# Antibody Fv mutants against a bacterial Roadblock/LAMTOR2 domain-containing protein

Target, a Roadblock/LAMTOR2 domain-containing protein: MYQILSELNKTSGITGSMLVGQDGIVIAADLHSGIQDDTVGALASSIISSVQKSLEMLKQTPLRQVTVEASQGKFFLTDVEVGVLVVTTEPSVNMGLVRLEIKNAAAKLKNR

Starting Fv, numbered sequentially along each chain: VH: EVKLVESGGGLVKPGGSLKLSCAASGFTFSSHIMSWVRQTPEKRLEWVATINGDGDSFYSLDSVKGRFTFFRDNARNTLYLQMSSLRSEDTAMYFCSRHKSGIGLDYWGQGTLVTVSS VL: DVLMTQTPLSLPVGLGDQASISCRSSQSLLSSNGNNYLEWYLQKPGQSPKLLIYKASNRFSGVPDRFSGSGSGTDFTLKISRVEAEDLGVYYCFQFFYDQNTFGGGTKLEIK

The two are predicted to dock like this:
């Protein structure tokens, strides 16, 4: 698991990655921001839960990915079977490349 | 040894269609991100598209969106480029290449020539 | 789109001379993690391009140590300390830090 995150972090524009369990507990992390892993994990879990609830009300399930754009960067939250793959990026980033690399990493996490 | 062999190039009129193939061997094809890059007659290099290992995610050059379709058949170790609505500016040598995350385009085929001419 | 400008367009050089090739990007390729996401490729006559340098300064496997990459942000340089006949061809810089990945226009290294 850590090896998959480490390889993903080699991607241009990715600044960190983390795998969070469905209960919000960090399974593995390779973040390089100064934000604590537990804080990122809790935020990711909260965001995913809120979005899933909203999509159920709209009959737009299943949730595939959430993208959060902030002033210091972007967060990509991708549902994988074992939990949520969290990826942090630069504010200006190659979105096509990042999404493609995230999807490739997610597939490796599902196949183990 | 890693080997990539493109085929399917040829002469086509503007507005026409053509399907390129890239046969891969010497590595686990289904686990590797692949790209198409083209070289114009003026020797300018232009990235065309990048596609993930499963073939269900890609991104591409804006000028080919809606005209080019990118896919792969992992059972046959083959990458495909379906071109339609071809224009004279699509005339180029088309290379397939392997993308190694964090490093770049580490292996290239020899290319296949597409000429779009009236 | 990010414009990649190479200078010179043609570089005549004597065997054993030092060569210096410039690449300028219209936007910074420097990540907050300190990496510069710029690559250099060489296309020898009649051949496909080959990767030389990644992340601005890292030599790819098998590339002789007479090749060195440097620079940061928007200004990058490829140097060849002692040009050999096998170094002749067209050099391209490349970025994929931003969507719509772009190559430079090329610099032809040739014998004067």
């Amino acid at each position: 698991m850590y090896q998959i995150l480490s390889e993903l972090n080699k991607t241009s524009g990715i600044t960190g990655s983390m795998l969070v369990g469905q209960d919000g507990i960090v399974i593995a992390a390779d973040l390089h921001s100064g934000i604590q892993d537990d804080t990122v994990g809790a935020l990711a879990s909260s965001i995913i839960s809120s979005v899933q609830k909203s999509l159920e009300m709209l009959k737009q399930t299943p949730l595939r990915q959430v993208t959060v754009e902030a002033s210091q960067g972007k967060f990509f939250l991708t549902d994988v079977e074992v939990g949520v793959l969290v990826v942090t990026t630069e504010p200006s980033v190659n979105m096509g490349l990042v999404r493609l690399e995230i999807k490739n990493a997610a597939a490796k996490l599902k196949n183990r | 040894e890693v080997k990539l062999v493109e085929s399917g190039g040829g002469l086509v009129k503007p507005g026409g269609s053509l399907k390129l193939s890239c046969a891969a061997s010497g590595f686990t094809f289904s686990s590797h991100i692949m790209s198409w890059v083209r070289q114009t007659p003026e020797k300018r290099l232009e990235w065309v598209a990048t596609i993930n290992g499963d073939g269900d995610s890609f991104y591409s050059l804006d000028s080919v969106k809606g005209r080019f379709t990118f896919f792969r058949d992992n059972a046959r170790n083959t990458l495909y480029l379906q071109m339609s609505s071809l224009r004279s500016e699509d005339t180029a040598m088309y290379f397939c290449s392997r993308h190694k995350s964090g490093i770049g385009l580490d292996y290239w085929g020899q290319g296949t020539l597409v000429t779009v001419s009236s | 789109d990010v414009l990649m400008t190479q200078t010179p367009l043609s570089l005549p050089v004597g065997l054993g001379d030092q060569a210096s090739i410039s690449c300028r990007s219209s936007q910074s390729l420097l990540s907050s993690n300190g990496n510069n996401y710029l690559e250099w490729y060489l296309q020898k006559p009649g051949q496909s391009p080959k990767l030389l340098i990644y992340k601005a300064s890292n030599r790819f496997s098998g590339v002789p140590d007479r090749f060195s990459g440097s620079g940061s942000g928007t200004d990058f340089t490829l140097k060849i300390s002692r040009v050999e006949a096998e170094d002749l061809g067209v050099y391209y810089c490349f970025q994929f830090f931003y969507d719509q990945n772009t190559f430079g226009g090329g610099t032809k290294l040739e014998i004067k």

All structures and binding outcomes described here were computed, not measured.

## Heavy-chain Ser57Asp and light-chain Asn33Lys

Heavy-chain Ser57 (CDR-H2) rested against target Lys103, while light-chain Asn33 (CDR-L1) grazed target Ile14 and Glu90. The mutant was predicted to far outperform the starting design and became the template, the best design so far. Asp57 formed salt bridges with target Arg99 and Lys103, whereas Lys33 made only marginal contacts. Charge pairing with this basic helix probably drove the gain, although the changes were not separated.

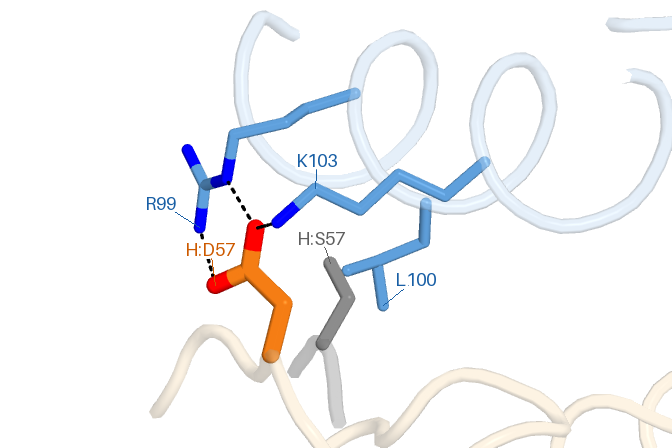
Heavy-chain Ser57Asp (old side chain gray, new orange) with target Arg99, Leu100 and Lys103 (blue). Throughout, dashed lines are the polar contacts of just the one model drawn; a bond that most other predictions lack is treated as absent in the text.

## Heavy-chain Ile51Val and light-chain Ser31Ala and Asp99Gln

Heavy-chain Ile51 and light-chain Ser31 and Asp99 lightly touched target Leu100, Glu90 and Asn94, respectively. The changes left the predicted hold on the target about as it was, and the template was kept. Val51 and Ala31 remained peripheral. Gln99 hydrogen-bonded to the target Gly96 backbone, perhaps merely replacing a bond to water.

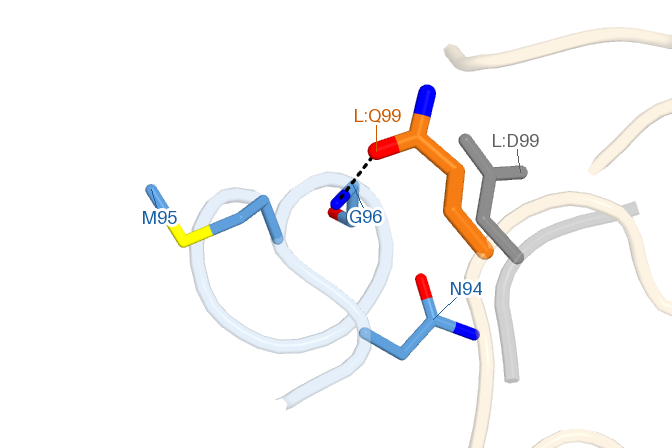
Light-chain Asp99Gln with target Asn94, Met95 and Gly96.

## Light-chain Lys33Arg and Phe97Leu

Lys33 skimmed target Asn9, Ile14 and Thr15, and Phe97 (CDR-L3) lay loosely near target Ser12, Glu90 and Asn94. Predicted affinity stayed near the template's baseline, and neither change was adopted. Arg33 kept the positive charge and reached target Thr15 and His32. Leu97 contacted target Ser12 and bonded backbone to backbone with Asn94. Small gains and losses may have cancelled.

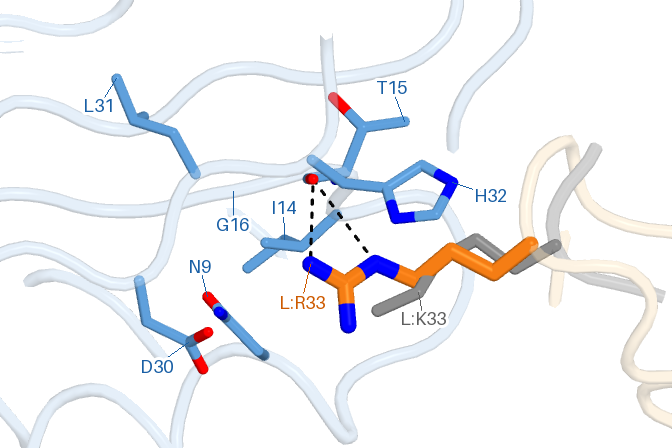
Light-chain Lys33Arg with target Asn9, Ile14, Thr15 and His32.

## Light-chain Phe96Tyr

Phe96 (CDR-L3) lay against target Ser12 and Leu97, with a backbone hydrogen bond to Asn94. Predicted binding strength persisted, and the template stood. Tyr96 made the same contacts, suggesting that its hydroxyl was tolerated but added little.

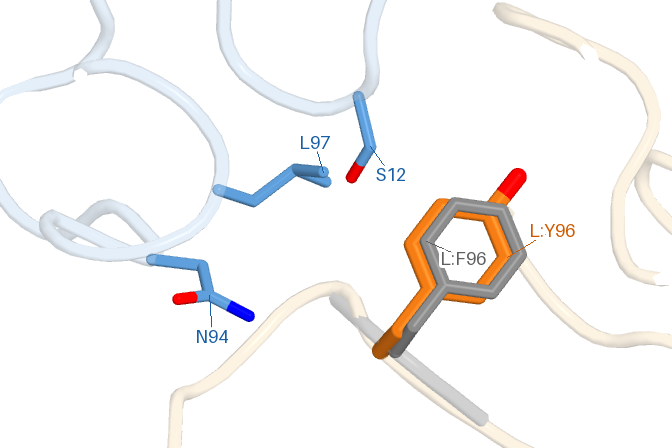
Light-chain Phe96Tyr with target Ser12, Asn94 and Leu97.

## Heavy-chain Ser101Tyr

Ser101 (CDR-H3) hydrogen-bonded to target Glu101. The mutant was predicted to underperform the template and was dropped. Tyr101 leaned on target Glu7 and Glu101 but lost the hydrogen bond. An aromatic ring was probably a poorer partner for the carboxylate than serine's short hydroxyl side chain.

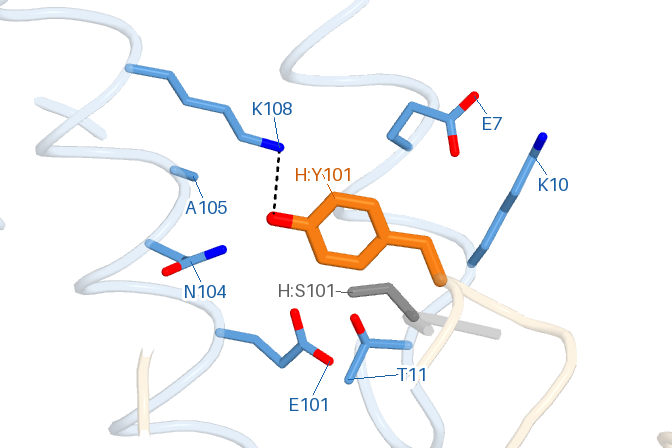
Heavy-chain Ser101Tyr with target Glu7, Thr11 and Glu101.

## Heavy-chain Tyr59Trp and light-chain Ser31Asn

Heavy-chain Tyr59 (CDR-H2) hydrogen-bonded to target Asn94 and covered Gly96, Leu97 and Leu100, while light-chain Ser31 brushed target Glu90. The modelled hold became much looser, and both changes were discarded. Trp59 kept the nonpolar contacts but lost target Asn94, and Asn31 pressed closer to target Glu90. Either larger side chain may have crowded the interface.

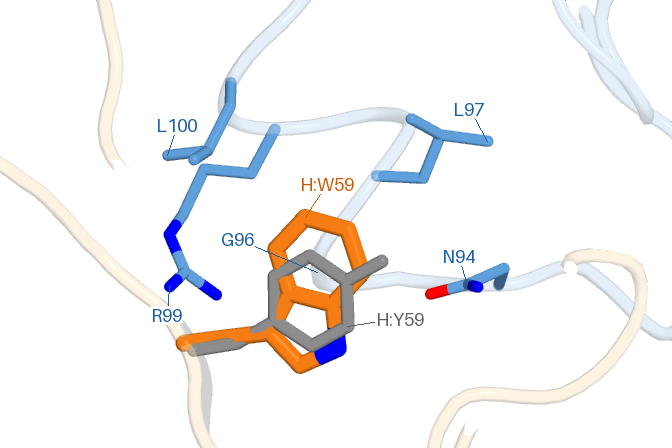
Heavy-chain Tyr59Trp with target Asn94, Gly96, Leu97 and Leu100.

## Heavy-chain Tyr59Ser

Here Tyr59, which spanned target Asn94, Gly96, Leu97 and Leu100, was changed alone. Predicted affinity remained about at baseline, so the template was retained. Ser59 touched only target Gly96, but heavy-chain His99 settled against target Leu97 and heavy-chain Gly102 formed a backbone bond with target Lys10. These gains may have compensated. Losing the tyrosine's hydrogen bond therefore seemed insufficient to explain the Trp59 mutant.

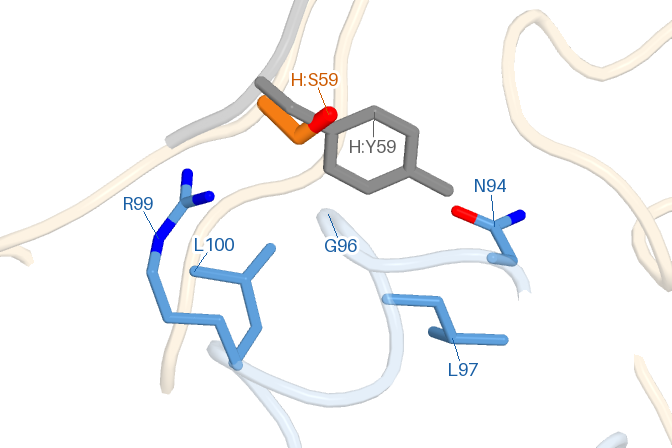
Heavy-chain Tyr59Ser with target Asn94, Gly96, Leu97 and Leu100.

## Heavy-chain Asn52Met and light-chain Tyr37Ser and Asn101Arg

Heavy-chain Asn52 contacted target Leu100, light-chain Tyr37 contacted target Ser12, and light-chain Asn101 hydrogen-bonded to target Asn94. Predicted binding strength shrank sharply, and the mutant was rejected. It could not be placed reliably on the target, so its contacts were unknown. Disturbing several parts of the interface together may have been responsible, but no single change could be blamed.

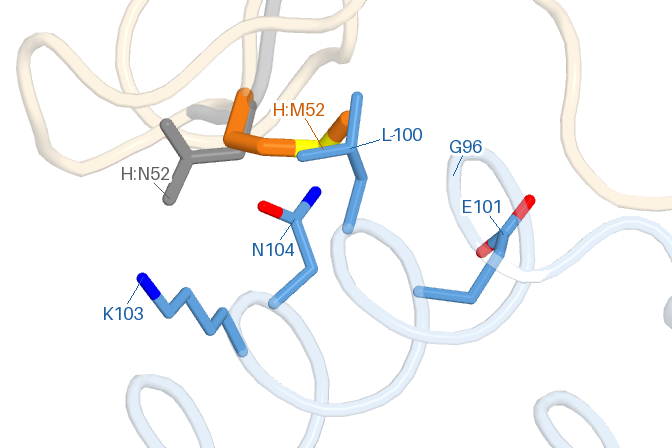
Heavy-chain Asn52Met, overlaid on the template's pose, with target Leu100, Lys103 and Asn104.

## Heavy-chain Asp57Gly and Tyr59Ile and light-chain Tyr98Lys

Heavy-chain Asp57 paired with target Arg99 and Lys103, and heavy-chain Tyr59 stretched from target Asn94 to Leu100. The light-chain Tyr98 backbone bonded to target Asn94. The mutant was predicted to fall short of the template and was set aside. Gly57 lost the salt bridges, Ile59 reached only target Gly96, and Lys98 met target Ser92 in place of Asn94. Since serine had been tolerated at heavy-chain position 59, the missing charge was a likelier cause than the missing ring.

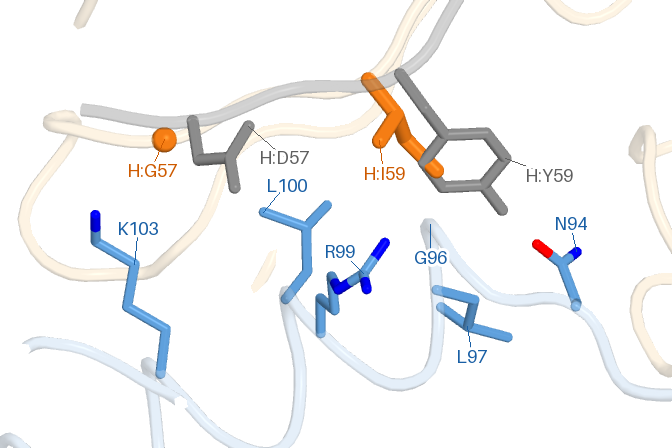
Heavy-chain Asp57Gly and Tyr59Ile with target Gly96, Arg99, Leu100 and Lys103.

## Light-chain Phe97Leu

Phe97 made glancing contacts with target Ser12, Gly13, Glu90, Val93 and Asn94. This change alone loosened the predicted hold and was not kept. Leu97 showed only a backbone bond with target Asn94, so the ring's diffuse contacts may have mattered collectively. The same change had been neutral alongside light-chain Lys33Arg, which may have offset it.

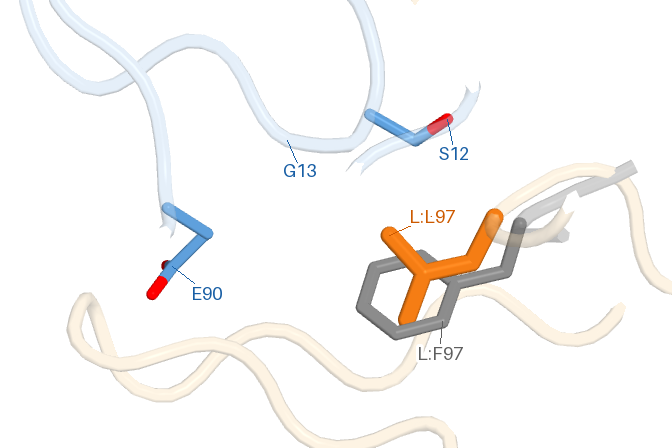
Light-chain Phe97Leu with target Ser12, Gly13 and Glu90.

## Heavy-chain Phe58Tyr and Tyr59Leu and light-chain Phe97His

The heavy-chain Phe58 backbone bonded to target Arg99, heavy-chain Tyr59 lay over target Asn94, Gly96, Leu97 and Leu100, and light-chain Phe97 skirted the target loops. The changes lowered predicted affinity from the template's baseline and were abandoned. Tyr58 kept the backbone bond, Leu59 retained target Gly96 and Leu100, and His97 hydrogen-bonded to target Ser12. Replacing Phe97 may again have been costly, though the contacts did not settle this.

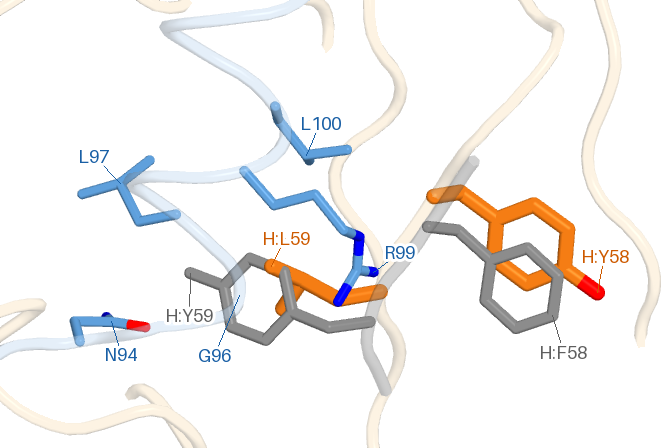
Heavy-chain Phe58Tyr and Tyr59Leu with target Gly96, Arg99 and Leu100.

## Heavy-chain Asp57Ser and His99Arg

Asp57 was salt-bridged to target Arg99 and Lys103, and His99 (CDR-H3) sat at the margin of target Leu97 and Glu101. Predicted binding strength fell steeply, and the template was kept. The pose shifted, neither new residue held a consistent contact, and backbone bonds to target Arg99 and Asn104 disappeared. Reverting to serine removed the charge pairing, and arginine may also have fitted poorly beside target Leu97.

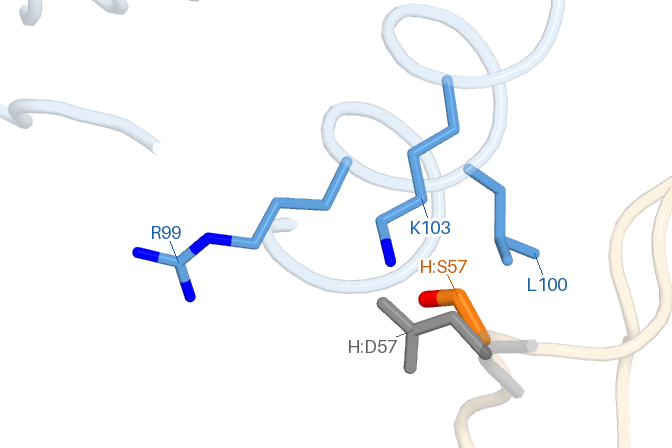
Heavy-chain Asp57Ser with target Arg99, Leu100 and Lys103.

## Light-chain Tyr37Trp

Tyr37 (CDR-L1) rested on target Ser12. The mutant was predicted to outperform the template and replaced it. Trp37 covered target Thr11 as well as Ser12. Light-chain Lys33 also gained a hydrogen bond to the target Asn9 backbone, and light-chain Phe97 drew closer to target Glu90. The broader ring probably seated the light chain better against this loop.

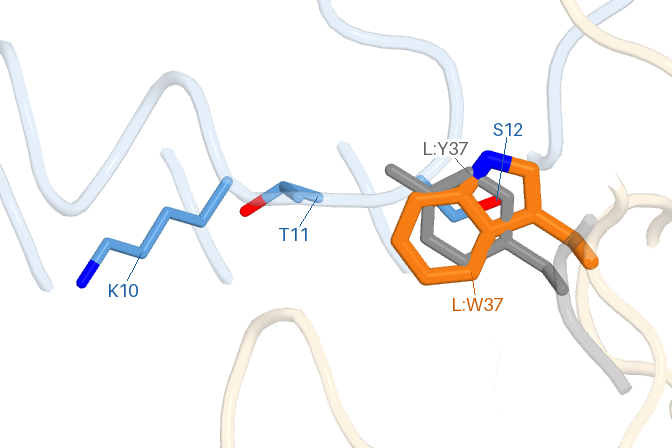
Light-chain Tyr37Trp with target Lys10, Thr11 and Ser12.

## Heavy-chain Ile33Asn, Gly53Ile and His99Phe

Ile33 (CDR-H1) contacted target Leu100, Glu101 and Asn104, the Gly53 backbone bonded to target Asn104, and His99 touched target Leu97. The changes tightened the predicted hold and were carried forward. Asn33 hydrogen-bonded to target Glu101 and Asn104, Ile53 added side-chain contact to its backbone bond, and Phe99 lay against target Leu97. Heavy-chain Asn52 also bonded to target Asn104, while light-chain Trp37 lost target Thr11. A better match of polar and nonpolar groups plausibly helped, but no change was isolated.

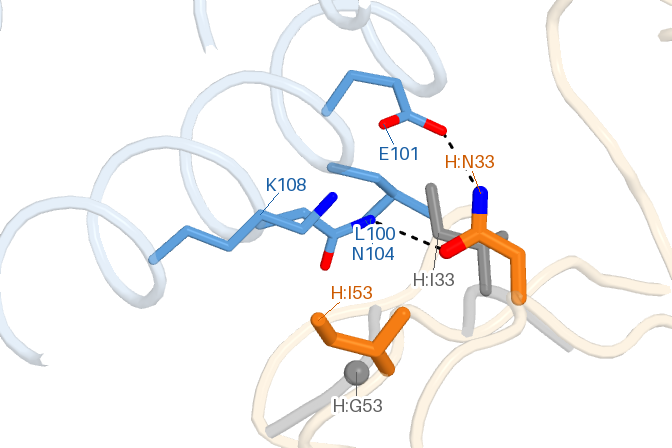
Heavy-chain Ile33Asn and Gly53Ile with target Leu100, Glu101 and Asn104.

## Final design and target preferences

The best design combined heavy-chain Ile33Asn, Gly53Ile, Ser57Asp and His99Phe with light-chain Asn33Lys and Tyr37Trp. Its interface was confidently modelled, and it was predicted to bind far better than the starting Fv.

Final Fv: VH: EVKLVESGGGLVKPGGSLKLSCAASGFTFSSHNMSWVRQTPEKRLEWVATINIDGDDFYSLDSVKGRFTFFRDNARNTLYLQMSSLRSEDTAMYFCSRFKSGIGLDYWGQGTLVTVSS VL: DVLMTQTPLSLPVGLGDQASISCRSSQSLLSSKGNNWLEWYLQKPGQSPKLLIYKASNRFSGVPDRFSGSGSGTDFTLKISRVEAEDLGVYYCFQFFYDQNTFGGGTKLEIK

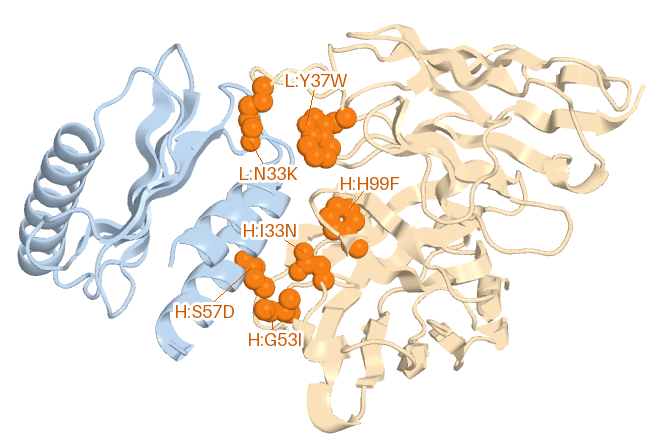
The final complex, with the target pale blue, the binder pale orange and side chains differing from the start as orange spheres.

Along the target helix, the predictions favored an acidic heavy-chain residue 57 facing Arg99 and Lys103, and small hydrogen-bonding side chains at heavy-chain 33, 52 and 101 facing Glu101 and Asn104. Nonpolar heavy-chain Ile53 and Phe99 were favored as part of a set with Asn33. At the target loops around Ser12 and Asn94, they favored aromatic light-chain residues: tryptophan at 37, phenylalanine or tyrosine at 96, and phenylalanine at 97. Light-chain Ser32 and Asn101 supplied hydrogen bonds to target Glu90 and Asn94.

The predictions argued against heavy-chain Ser101Tyr and against light-chain Phe97Leu alone. Less conclusively, because these came with other changes, they disfavored removing heavy-chain Asp57 or introducing heavy-chain Trp59 or Arg99.